The target was a putative thioesterase domain-containing protein from Flavobacteriales.

Target sequence: MSKLALKMKNTFSFFVLPSAYISGVRVQSIEDNKCVVRVKHRWINQNPFKSLYWAVQAMAAEMPAGLLLQNKIKKSGHSIAMLLIGSTSKFTKKATGKILFTYDKGQDLDKLINDAVKTKLPQKISINTKGIDEKGDVVSEFSFKWSIKLRFRKKS

Starting minibinder: SKEEERIIKALAKLVAKYFEEFKKADDEEQKKILMPMFFALVALGFVDPYAGLAAAQALLEKAKDNNSENYRKVRLIARDGIDDFKDEIAEQ

The predicted pose of the binder on its target:
Amino acid sequence: MSKLALKMKNTFSFFVLPSAYISGVRVQSIEDNKCVVRVKHRWINQNPFKSLYWAVQAMAAEMPAGLLLQNKIKKSGHSIAMLLIGSTSKFTKKATGKILFTYDKGQDLDKLINDAVKTKLPQKISINTKGIDEKGDVVSEFSFKWSIKLRFRKKS
Amino acid sequence: SKEEERIIKALAKLVAKYFEEFKKADDEEQKKILMPMFFALVALGFVDPYAGLAAAQALLEKAKDNNSENYRKVRLIARDGIDDFKDEIAEQ
């Protein structure tokens, strides 16, 4: 996706997910199987100790896989519900500056969708992502559990 | 280039035009203007971050004295633009 197209996608985020946008969460790059989300520590998104608020990191951490899953469900043409059903987090360094969160295993999401359609049973995946600062250090680690389910819509 | 200058001028005029329409509009119509106005500002700053910065600063100034929800959104858009365009300029 071009630089301009990414800026326009982030502009859409202001209207559809304003809490993440206002907190500074931005898509840095998005491809079919990889998404990178960034967030920069600013006054608006800091905790009382002047580092990036944990909940803002959580917003940024869940977004890469969530966006790829949403896009792949849409492309599938099936009516599939998606739900974040659990998360865990671990914080290992003060998060300052620009923090990147990446998900690069989009093929696992294709398999998840295909299995949901084939079996007609709920499918679940646990997705791990790390927050990486400008020095390349891990500042946080997240695990998100997603569930998808084919809706009770019969094909003709 | 001469073509870039024409694009910059047209986008700057478009941002200004959207805000003038916004000022005249009721709340419902204002909501519809916010998105294309923000797109025009982002496009302007992409082509020329100096022009984008100037436009964002003008929007913030023009929107400062109205506390309606839609005017608050204009100020959020403008302030975000100022930050982004300053960062772009600093990277040059």

All structures and changes in binding described here were computed, not measured.

The substitution p.Phe38Thr, in binder helix 2, replaced a ring that lay against the target's Thr11, Phe14, Phe15 and Tyr21. The variant came out about level with the starting design in the prediction and was not kept. Threonine held only Thr11 and Phe15, suggesting that the ring's other contacts contributed little.

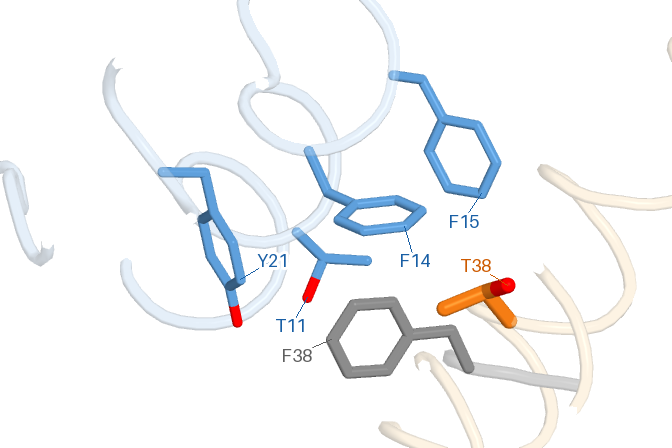
Binder p.Phe38Thr, with the old side chain gray, the new one orange and target Thr11, Phe14, Phe15 and Tyr21 blue. Each close-up shows one of several predicted models, with close polar atoms joined by dashes; the text goes by what most predictions agree on, which may be fewer bonds.

Next door, p.Phe39Trp enlarged a side chain that touched target Met8, Thr11 and Phe12. It came out behind in the prediction. No reliable pose emerged, perhaps because the indole was too bulky to lie against this target helix.

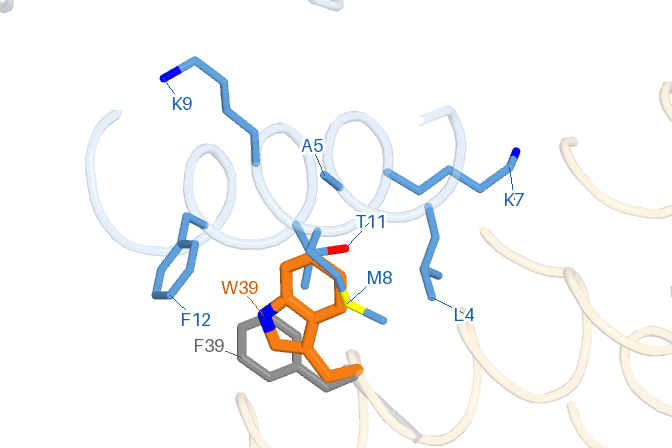
Binder p.Phe39Trp, laid onto the earlier pose, near target Met8, Thr11 and Phe12.

In binder helix 4, p.Ile77Met changed a residue resting on target Phe14. This variant came out ahead in the prediction and became the template, the design on which further substitutions were made. Methionine only grazed Phe14, and binder Phe39 lost target Phe12, so the contacts did not explain the gain.

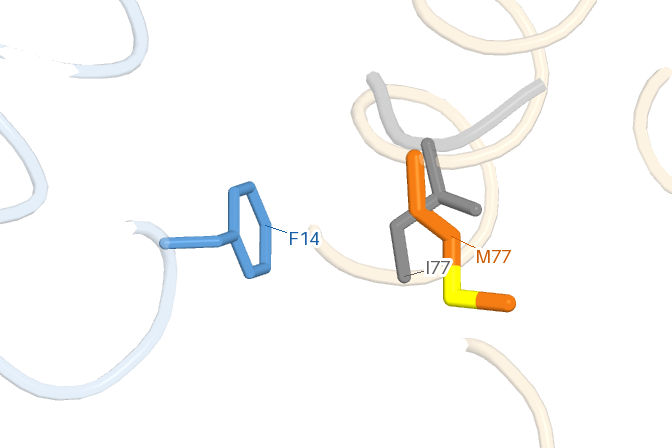
Binder p.Ile77Met beside target Phe14.

With p.Phe46His, helix 2 exchanged a ring that lay along target Lys3, Leu4 and Lys7 for an imidazole. The prediction put it far behind the template, with no dependable pose. Histidine may have offered neither a good nonpolar surface for the leucine and lysine stems nor a negative charge for the lysine tips.

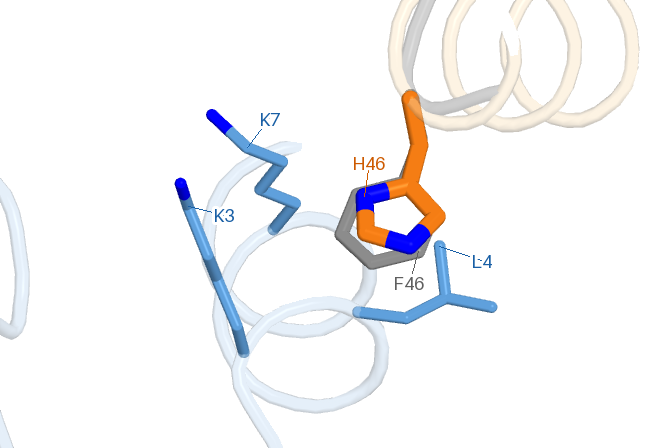
Binder p.Phe46His, laid onto the earlier pose, near target Lys3, Leu4 and Lys7.

The substitution p.Asp83Leu removed a helix 4 carboxylate that had paired with target Arg42 at the start but had no stable partner in the template. It came out behind in the prediction. The binder sat differently, with leucine just brushing target Lys40. Losing a negative charge near these basic residues may have mattered even without a fixed salt bridge.

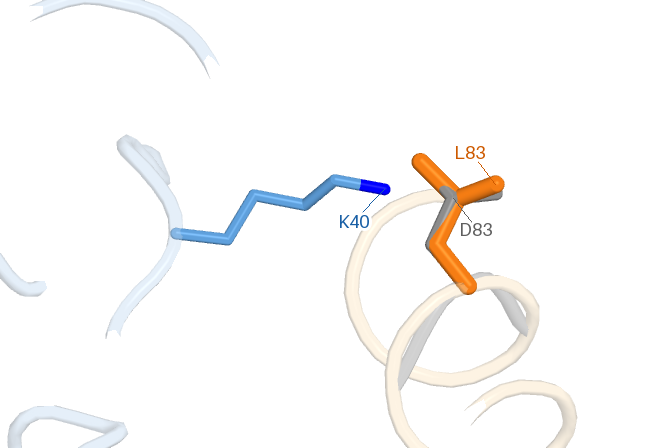
Binder p.Asp83Leu near target Lys40, with the old binder laid onto the new pose.

In p.Phe39Tyr, a hydroxyl was added to the binder ring that now contacted target Met8 and Thr11. This variant fell behind in the prediction. The pose changed, and tyrosine met target Ile22 instead, suggesting that the original site accommodated a longer, more polar ring poorly.

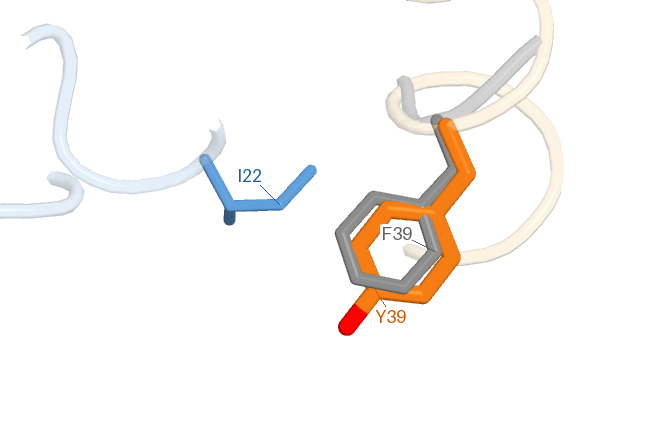
Binder p.Phe39Tyr near target Ile22, with the old binder laid onto the new pose.

The helix 4 substitution p.Asp80Ala removed a side chain that touched and hydrogen-bonded to target Tyr21 and formed a salt bridge with target Arg26. The variant came out far ahead in the prediction and became the template. Alanine still lay against Tyr21, while binder Asp84 took over Arg26, binder Phe38 gained Tyr21 and binder Leu76 gained Ile22. Binder Lys73 lost target Phe14, and binder Asp84 and Glu88 lost salt bridges to Lys7 and Lys3, respectively. A methyl group probably let the helix settle against the tyrosine without the cost of stripping water from a carboxylate.

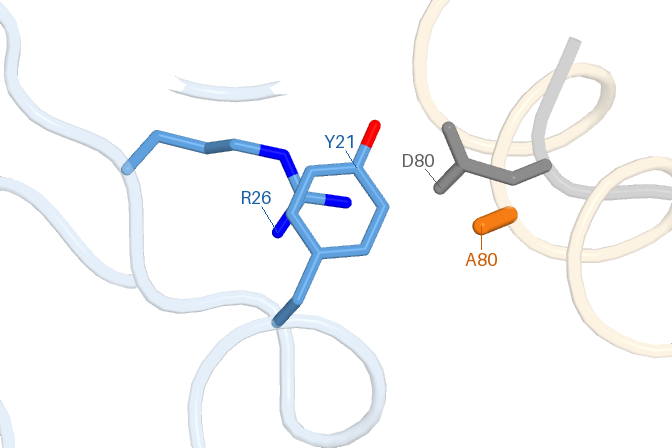
Binder p.Asp80Ala with target Tyr21 and Arg26.

One turn away, p.Met77Phe replaced a flexible chain that by then lay against target Phe14. It came out far ahead in the prediction and was carried forward as the template, retaining Ala80. The ring reached target Thr11, Phe14 and Tyr21, and binder Lys73 regained Phe14. Binder Phe38 gave up Thr11 and Tyr21, and binder Val42 lost Met8. A broad, rigid ring probably filled the space by the target's aromatic side chains better than methionine had.

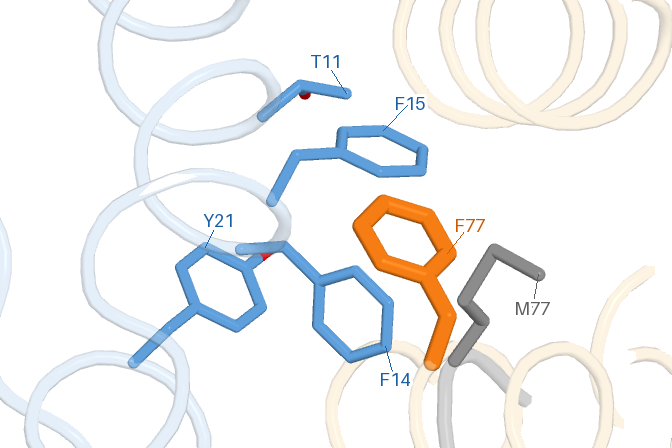
Binder p.Met77Phe among target Thr11, Phe14, Phe15 and Tyr21.

The substitution p.Phe46Glu placed an acid where the binder's ring had contacted target Lys3, Leu4 and Lys7. Variant and template came out about level in the prediction, and the template stood. Glutamate kept all these contacts and added a salt bridge to Lys7, which plausibly compensated for the smaller nonpolar surface.

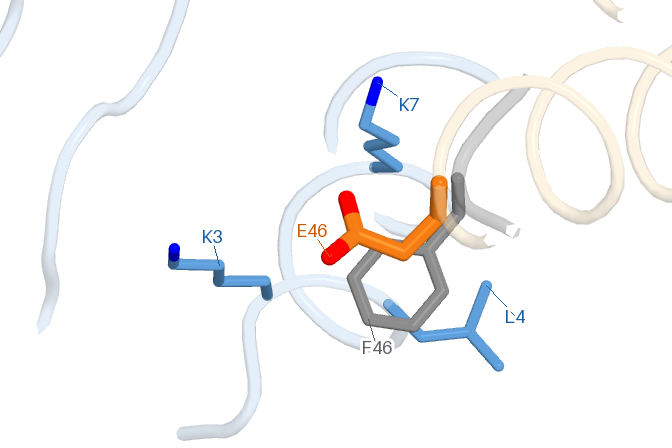
Binder p.Phe46Glu with target Lys3, Leu4 and Lys7.

A shorter acid, in p.Phe46Asp, replaced the same ring beside target Lys3, Leu4 and Lys7. The prediction was again roughly even, so Phe46 stayed. Aspartate no longer reached Lys3 but touched Leu4 and paired with Lys7. This site seemed to accept either nonpolar packing or a complementary charge, although histidine, which offered little of either, had been tried on an earlier template.

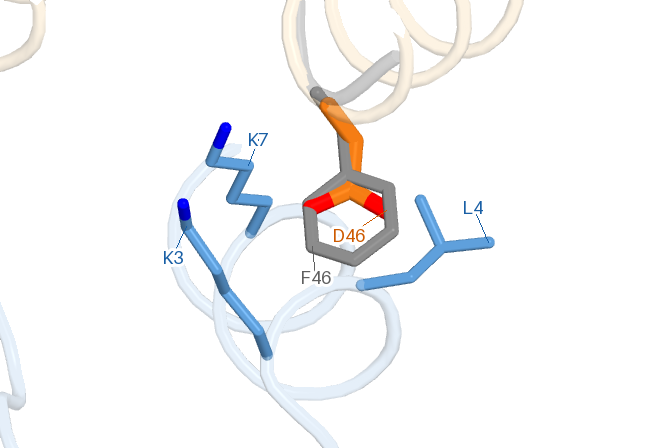
Binder p.Phe46Asp with target Lys3, Leu4 and Lys7.

In helix 4, p.Leu76Tyr altered a residue nestled against target Phe14 and Ile22. It came out far behind in the prediction, and the binder could not be placed with confidence. The long phenolic side chain may have crowded a spot that fitted leucine.

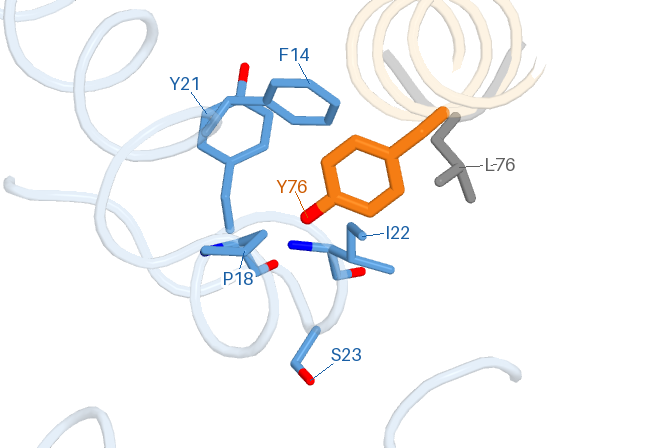
Binder p.Leu76Tyr, laid onto the earlier pose, near target Phe14, Tyr21 and Ile22.

The substitution p.Phe77Val put a small branched residue in place of the binder ring spanning target Thr11, Phe14 and Tyr21. In the prediction it finished far behind. Valine held only Phe14, and a new contact between binder Val42 and target Thr11 apparently could not make up for the lost reach.

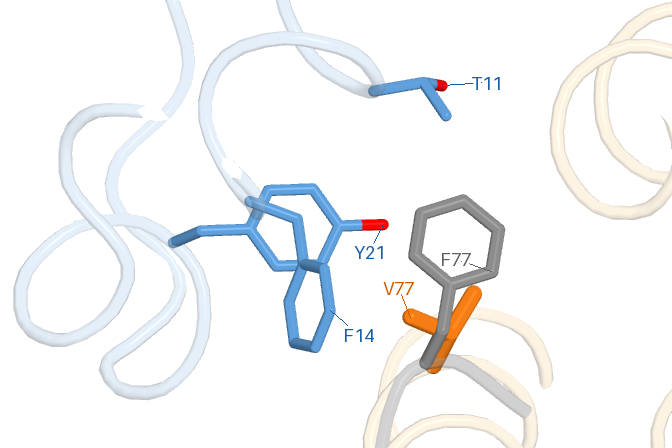
Binder p.Phe77Val with target Thr11, Phe14 and Tyr21.

With p.Phe77Lys, a long, charged chain replaced that ring at target Thr11, Phe14 and Tyr21. This variant came out far behind in the prediction and yielded no trustworthy pose. Lysine lacked the flat surface and would probably have brought an unpaired charge into a largely nonpolar patch.

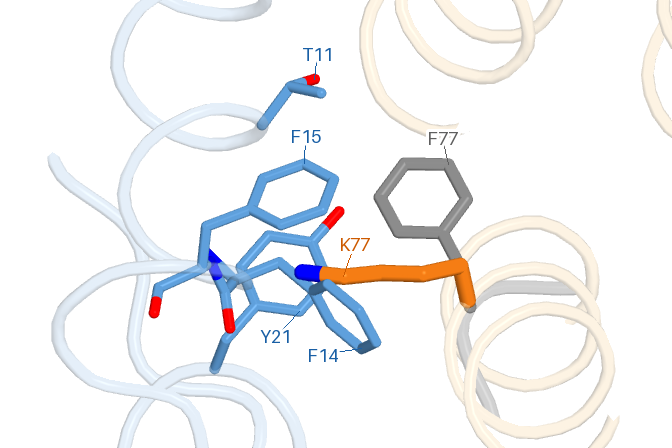
Binder p.Phe77Lys, laid onto the earlier pose, near target Thr11, Phe14, Phe15 and Tyr21.

The substitution p.Leu76Asn swapped the binder's contact with target Phe14 and Ile22 for an amide of similar size. The prediction placed it far behind, with the pose uncertain. Taken with the tyrosine result, this suggested that the site needed nonpolar character as well as moderate size.

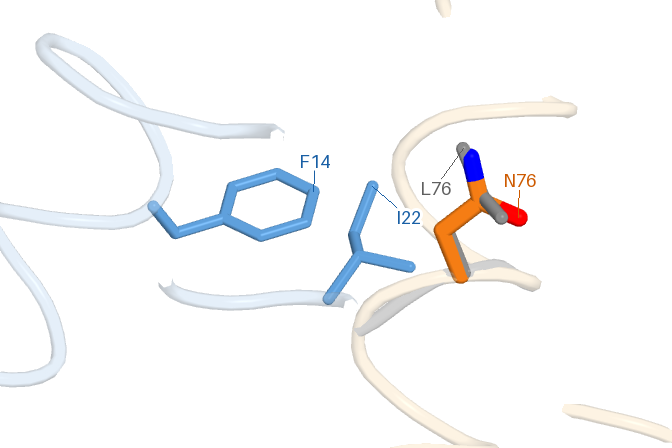
Binder p.Leu76Asn, laid onto the earlier pose, near target Phe14 and Ile22.

Farther along helix 4, p.Glu88Gln neutralized a residue that formed a salt bridge with target Lys7. It came out far behind in the prediction. Glutamine barely reached Lys7, and target Arg42 switched partners from binder Asp84 to Asp83. Because the two side chains are nearly identical in shape, the missing charge was the likely cause.

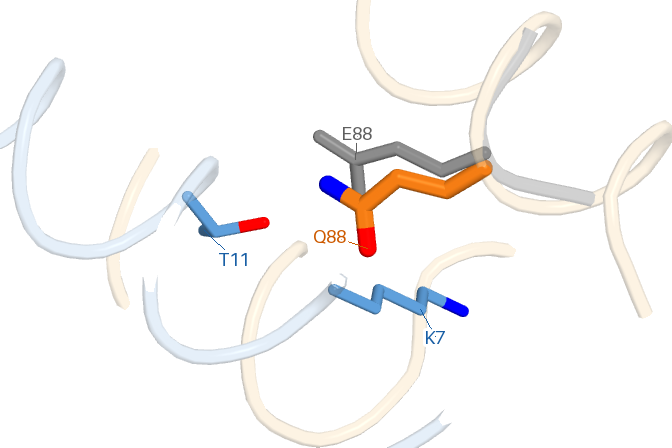
Binder p.Glu88Gln near target Lys7 and Thr11, with the old binder laid onto the new pose.

In p.Phe77Leu, an aliphatic side chain took over from the binder ring touching target Thr11, Phe14 and Tyr21. The variant trailed far behind in the prediction. Leucine contacted Phe14 alone, and binder Phe38 lost target Phe14 and Phe15. Hydrophobicity without the ring's breadth seemed insufficient.

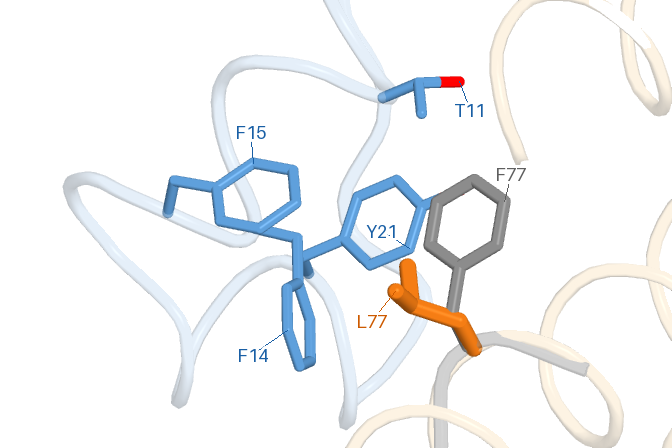
Binder p.Phe77Leu with target Thr11, Phe14, Phe15 and Tyr21.

The substitution p.Phe77Thr set a small polar residue where the ring had met target Thr11, Phe14 and Tyr21. It too came out far behind in the prediction. Threonine kept only Phe14, while binder Phe38 regained Thr11 and Tyr21 and binder Val42 picked up Thr11. These neighbors apparently could not stand in for a ring at position 77.

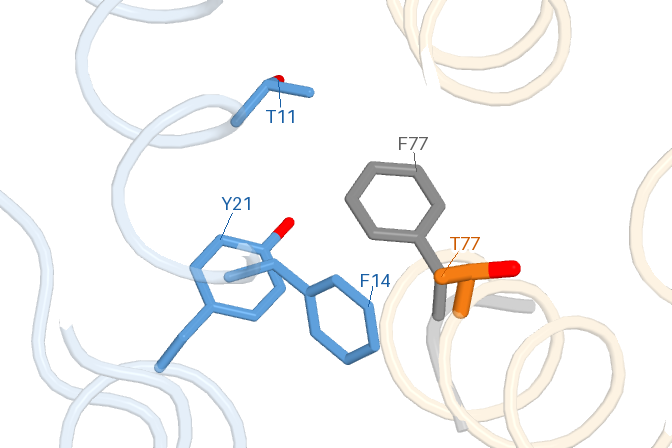
Binder p.Phe77Thr with target Thr11, Phe14 and Tyr21.

Back in helix 2, p.Phe39His changed the ring lying on target Met8 and Thr11. The prediction left it behind the template. Histidine kept both partners, so the contacts alone did not explain the loss, though a smaller, more polar ring may have suited the methionine less well.

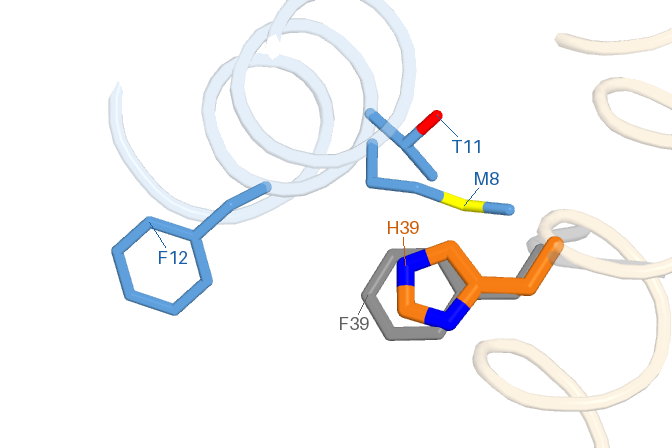
Binder p.Phe39His with target Met8, Thr11 and Phe12.

The best design carried p.Ile77Phe, reached by way of methionine, and p.Asp80Ala. It came out far ahead of the starting design in the prediction, with a confidently modelled interface.

Final sequence: SKEEERIIKALAKLVAKYFEEFKKADDEEQKKILMPMFFALVALGFVDPYAGLAAAQALLEKAKDNNSENYRKVRLFARAGIDDFKDEIAEQ

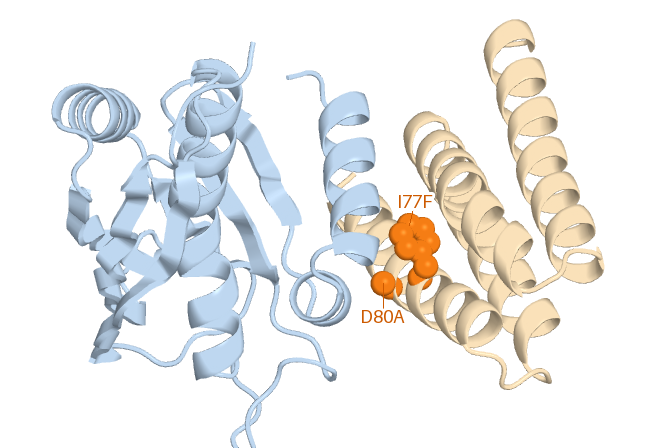
The final complex, with the target pale blue, the binder pale orange and side chains that differ from the start as orange spheres.

The predictions favored a close nonpolar fit around target Thr11, Phe14, Tyr21 and Ile22. On the binder, that meant phenylalanine at 77 rather than an aliphatic, polar or charged residue, leucine at 76 rather than tyrosine or asparagine, and a small alanine at 80 rather than aspartate. In helix 2, phenylalanine at 39 was preferred over larger or more polar rings against target Met8 and Thr11. Position 38 tolerated threonine on the starting design, and position 46 accepted phenylalanine or an acid, but not histidine. Binder Leu34 and Met35 covered target Phe15 but were never varied.

Around this core, the predictions favored acids facing the target's basic residues, most clearly binder Glu88 opposite Lys7, and they disfavored replacing binder Asp83 with leucine. Binder Asp84, Asp87 and Glu91 formed further modelled salt bridges with target Arg26, Lys40, Arg42 and Lys98, though their contributions went untested.